User: The target is large ribosomal subunit protein uL23.

Target sequence: MKELHEILKEPHITESSSKNMVNPRTGVHQYVFKVGLDATKQEIKNAIESRFGVKVDSVNTLINRGKMKRVRMAVGKKSNWKKAYITLKAGNKIAEFEGV

Starting minibinder: GEEEEELLLEEFKEDFEEFIEENKDFDINAYGETGPDGEGYQILKDNFIEEMLYNYDDVDEEIVKRLAEIVFEEMMKERQ

All structures and binding outcomes here are computed predictions, not measurements.

Binder N23 contacts target L62 and hydrogen-bonds to the I63 backbone, while binder F26 rests on target N60 and L62. Verdict on N23I/F26Y?

Reply: Predicted to be detrimental, so the starting design remains the current lead. The mutant has no reliable placement, perhaps because isoleucine cannot supply asparagine's hydrogen bond.

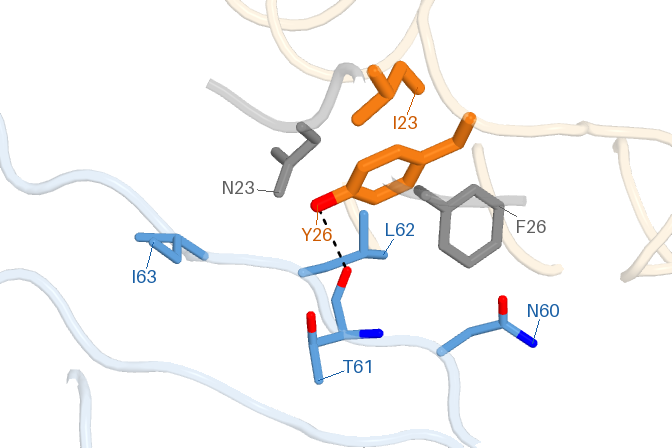
N23I/F26Y beside target N60, L62 and I63, with old side chains gray, new ones orange and target residues blue. Throughout, dashed lines are the polar contacts of just the one model drawn; the discussion ignores those that don't recur across predictions.

User: Binder A30 grazes target N60, binder N47 hydrogen-bonds to target N64, K83 and Y85, and binder E51 to the target's R65 backbone. Briefly: A30M/N47G/E51Q and binding?

Reply: Improves it in the prediction, making this the current lead. M30 lies against target S58, V59 and N60, Q51 keeps the backbone bond, and G47 makes only light contact. Methionine's added packing may outweigh the lost bonds, though no substitution is tested alone.

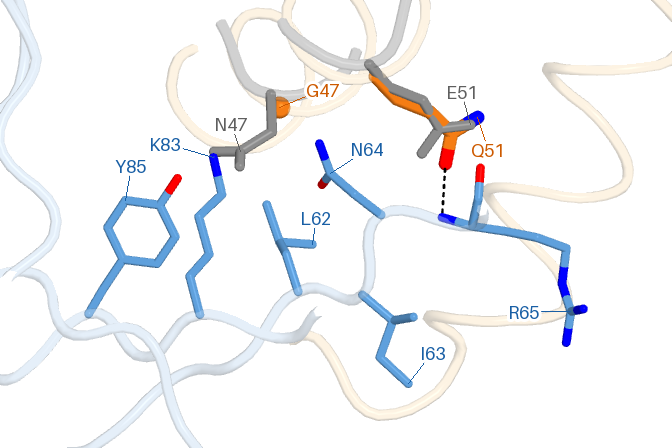
N47G/E51Q near target N64, R65, K83 and Y85.

User: Binder D25 bonds through its backbone to target K41, binder E50 engages target H12, W81 and K83, and binder N55 bonds to the target backbone at R65 and K67. Judge D25A/E50L/N55Q: does binding drop?

Reply: Yes, predicted binding drops sharply. A25 keeps its bond, but L50 loses the hydrogen bond to target H12 and the salt bridge to K83, and Q55 only brushes target R65. Those missing polar links probably matter.

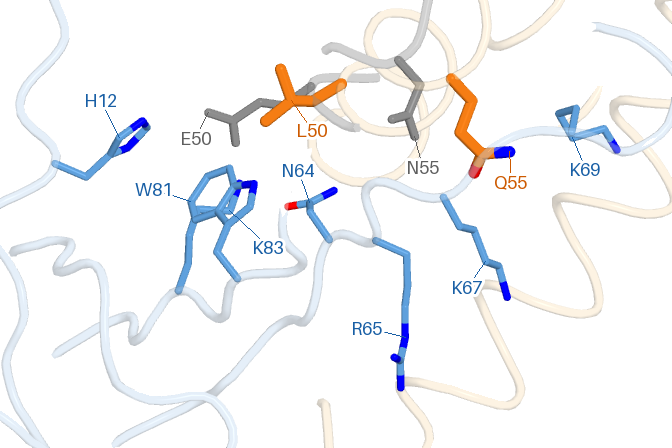
E50L/N55Q with target H12, R65, K67, W81 and K83.

User: Binder M30 covers target S58 through N60, and binder Y31 skims target Q30, N60, Y85 and T87. What happens with M30I/Y31G?

Reply: Binding is expected to deteriorate. I30 hardly reaches target S58 and N60, and G31 has no lasting contact, suggesting this loop needs longer side chains.

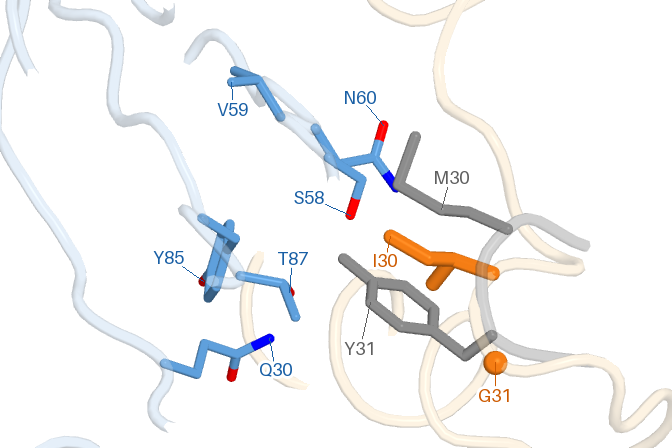
M30I/Y31G facing target Q30, S58, V59 and N60.

User: Binder E22 and E50 form salt bridges with target R65 and K83 respectively, and binder N55 holds the target backbone. Verdict on E22K/E50D/N55Y?

Reply: Strongly detrimental as modelled, with no trustworthy arrangement of the complex. Lysine may repel target R65, and tyrosine may not fit where the small amide sits.

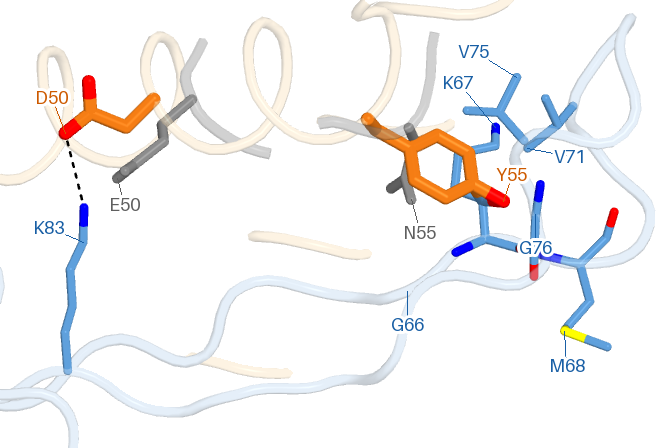
E50D/N55Y with target G66, K67 and K83.

User: Binder D15 pairs with target K67, binder F26 sits on target N60 and L62, and binder E50 leans on target W81. Briefly: D15P/F26L/E50D and binding?

Reply: Impairs it greatly, by prediction. P15 loses the salt bridge and may distort the first helix. L26 retains only target L62, while D50 keeps target H12 and K83 but loses W81, so reduced packing may contribute.

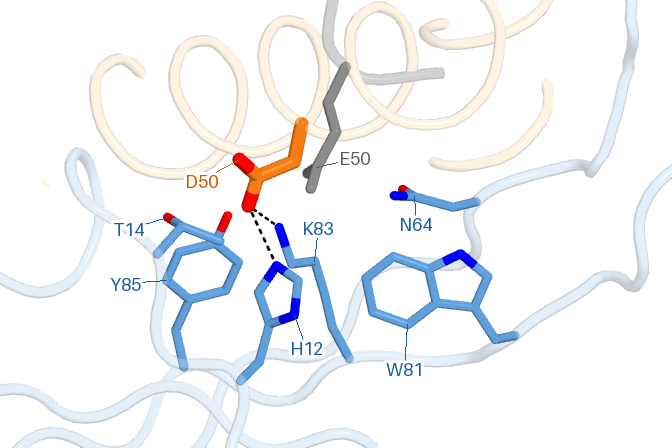
E50D among target H12, W81 and K83.

User: Binder D15 and N55 both engage target K67, and binder M30 spans target S58 through N60. Judge D15S/M30K/N55D: does binding drop?

Reply: Yes, computed binding drops. S15 gives up the salt bridge, K30 loses target V59, and D55 touches target K67 without the backbone bonds. A plausible factor is that aspartate, unlike asparagine, has no side-chain hydrogen-bond donor.

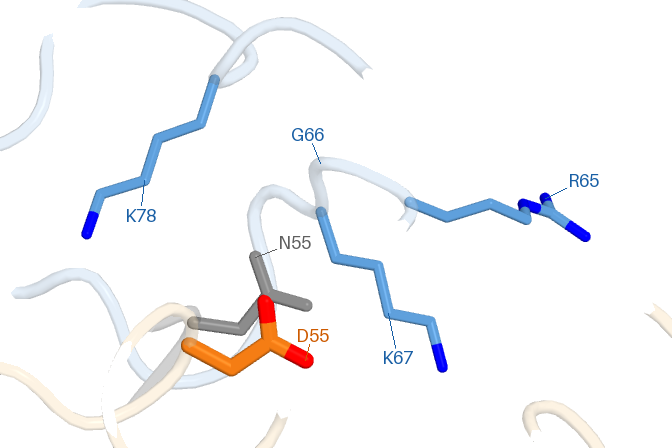
N55D beside target R65, G66 and K67.

User: Binder F26 contacts target N60 and L62, the backbone of binder D27 bonds to that N60, and binder L44 grazes that L62. What happens with F26R/D27G/L44E?

Reply: Predicted binding deteriorates badly, and no dependable binding mode emerges. Charges may be poorly tolerated around the target's hydrophobic L62, and glycine may loosen the loop.

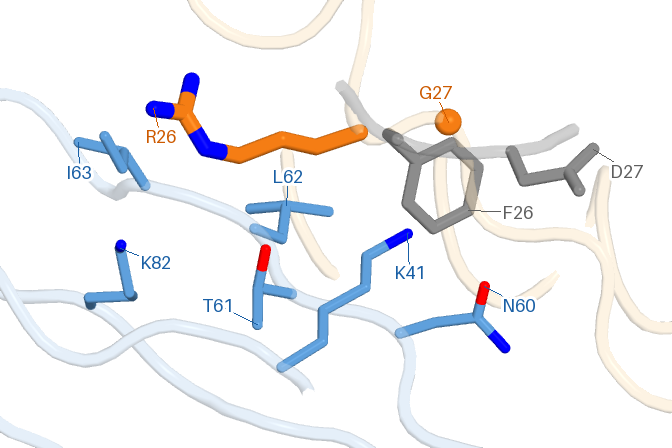
F26R/D27G near target K41, N60 and L62.

User: Binder E39 lightly touches target N23 and Q30, while binder E50 bonds to target H12 and K83. Verdict on E39T/E50W?

Reply: Detrimental in the prediction. T39 makes no persistent contact, and W50 lies against target N64 and W81 without either polar link. Bulk apparently cannot replace the carboxylate.

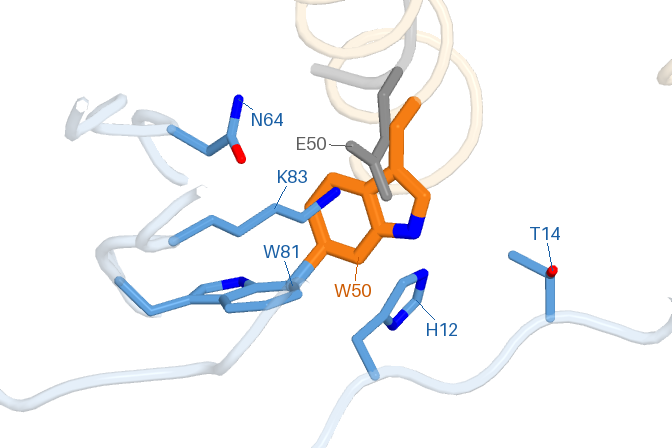
E50W with target H12, N64, W81 and K83.

User: Binder N23 bonds to the target's I63 backbone, and binder L44 just reaches target L62. Briefly: N23L/L44K and binding?

Reply: Impairs it severely as modelled, leaving the binder's position uncertain. As with isoleucine, leucine at 23 cannot make the side-chain hydrogen bond, although the added charge could also hurt.

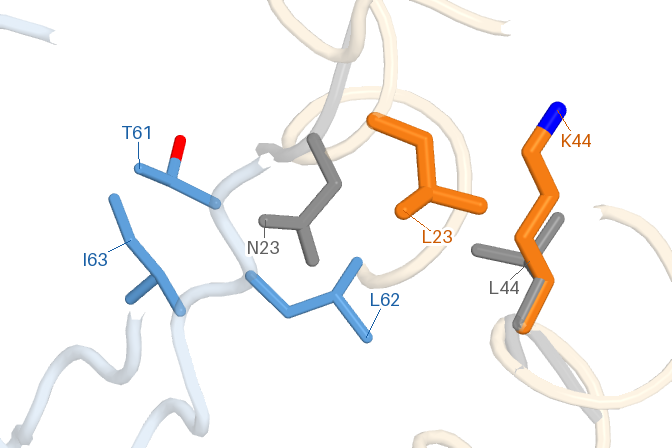
N23L/L44K overlaid on the current lead's pose, beside target T61, L62 and I63.

User: Binder E22 touches target I63 and forms a salt bridge with target R65, while binder T34 has no regular partner. Judge E22T/T34V: does binding drop?

Reply: No, predicted binding climbs, and this mutant becomes the current lead. T22 nestles against target I63 and R65 without the salt bridge, and V34 stays off the interface. The contacts do not clearly explain the gain.

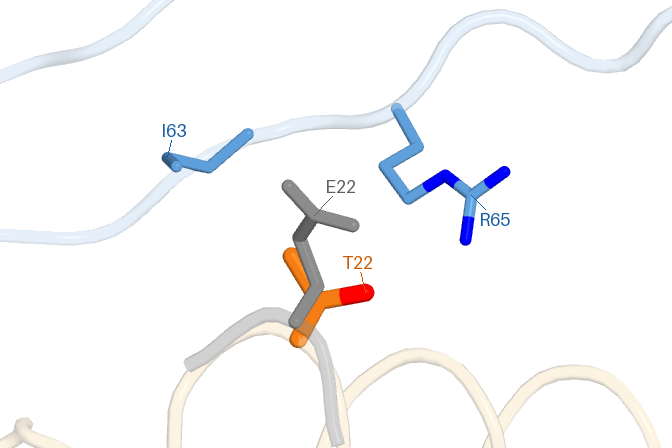
E22T against target I63 and R65.

User: Binder Y31 skims target Q30, N60, Y85 and T87, binder E39 now hydrogen-bonds to target N23, and binder D46 brushes target S16. What happens with Y31Q/E39I/D46E?

Reply: Binding is expected to improve, so all three join the current lead. Q31 hydrogen-bonds to target N23 and Q30 and contacts T87, I39 rests on target N20, and E46 hydrogen-bonds to target S16. The amide and the longer acid seem better matched to this polar patch.

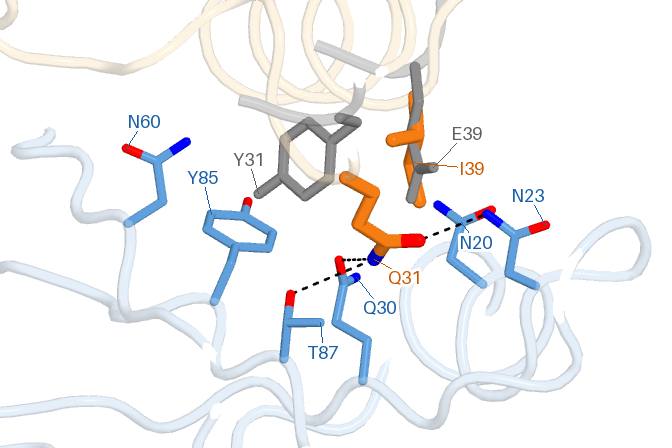
Y31Q/E39I near target N20, N23, Q30 and T87.

User: Binder E11 and Y56 both bond to target K67, and binder D57 pairs with target K78. Verdict on E11W/Y56W/D57Q?

Reply: Predicted to be detrimental. W11 meets target V71, W56 meets target K69 and R70, and Q57 scarcely reaches target K78. The new packing probably fails to repay two lost salt bridges to this basic loop.

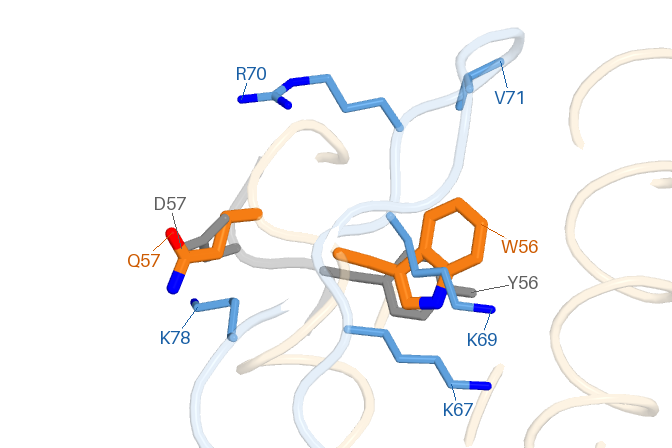
Y56W/D57Q with target K67, K69, R70 and K78.

User: Binder T22 contacts target I63 and R65, and binder E46 bonds to target S16. Binder Y54 lies against target K78 and W81 and bonds to the S79 backbone. Briefly: T22I/E46Q/Y54L and binding?

Reply: Impairs it heavily in the prediction. I22 keeps its contacts, but Q46 disengages and L54 only grazes target R65, K67 and W81. Losing tyrosine's ring and hydroxyl is a likely contributor.

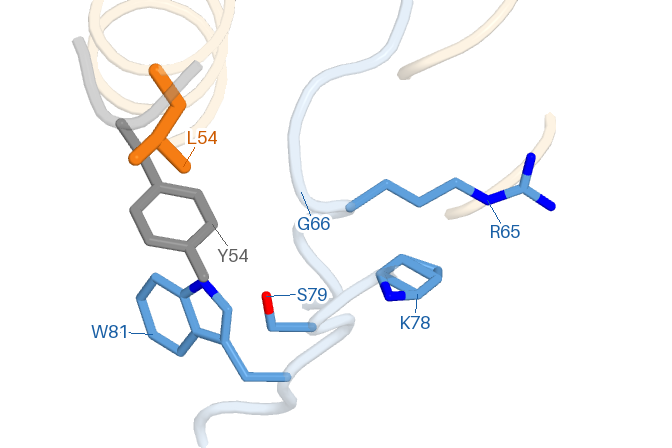
Y54L beside target K78, S79 and W81.

User: Binder F26 covers target N60 and L62, binder E46 reaches target S16, and binder E50 engages target H12, W81 and K83. Judge F26M/E46R/E50G: does binding drop?

Reply: Yes, modelled binding drops steeply, and the binder shifts. R46 finds target E15, Q30 and Y85, but M26 and G50 make only glancing contacts. Arginine's new interactions apparently cannot offset the lost anchoring.

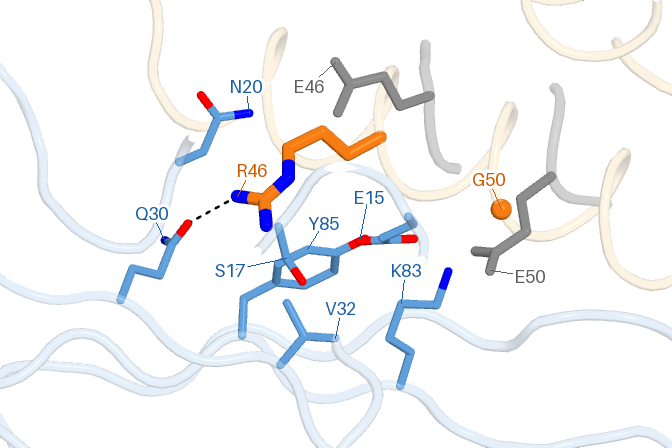
E46R/E50G near target E15, Q30, K83 and Y85.

User: Binder N23, Q51 and N55 hydrogen-bond to the target backbone along I63, R65 and K67. What happens with N23Y/Q51L/N55D?

Reply: Binding is predicted to deteriorate greatly, with no credible docking from which to read contacts. Removing three amides probably dismantles that row of bonds.

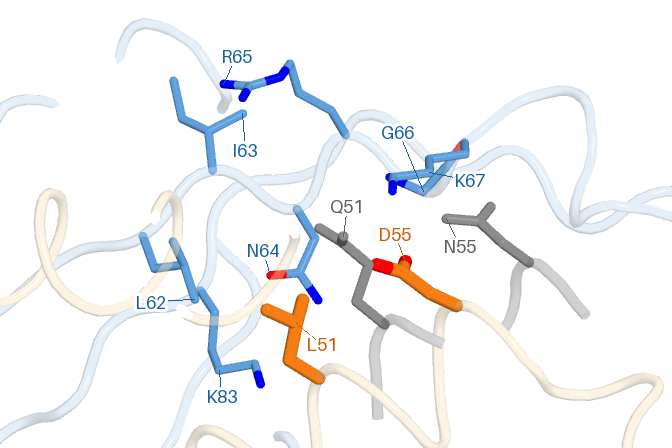
Q51L/N55D along target N64, R65, G66 and K67.

User: Which design comes out best overall?

Reply: The one carrying E22T/A30M/Y31Q/T34V/E39I/D46E/N47G/E51Q. It is predicted to bind far better than the start, with a confidently modelled interface.

Final sequence: GEEEEELLLEEFKEDFEEFIETNKDFDINMQGEVGPDGIGYQILKEGFIEQMLYNYDDVDEEIVKRLAEIVFEEMMKERQ

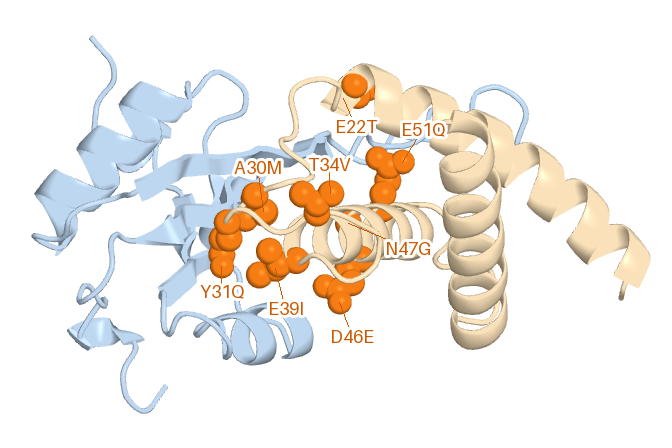
The whole final complex, with the target pale blue, the binder pale orange and side chains that differ from the start as orange spheres.

User: What does this target want from a binder?

Reply: The predictions favor amides that bond to the target backbone from I63 to K67: asparagine at binder positions 23 and 55, with glutamine accepted at 51. They also favor phenylalanine at 26 over target N60 and L62, glutamate at 50 for target H12, W81 and K83, and tyrosine at 54 for target K78, S79 and W81.

Around that core, they favor acids at binder 11, 15 and 57 facing target K67 and K78, methionine at 30 and isoleucine at 39 for packing, and glutamine at 31 and glutamate at 46 for hydrogen bonds.

They disfavor hydrophobic replacements for binder N23, charge at 44, and changes to binder F26, E50 or N55, even conservative ones. Because every mutant combines substitutions, each single-position preference remains an inference.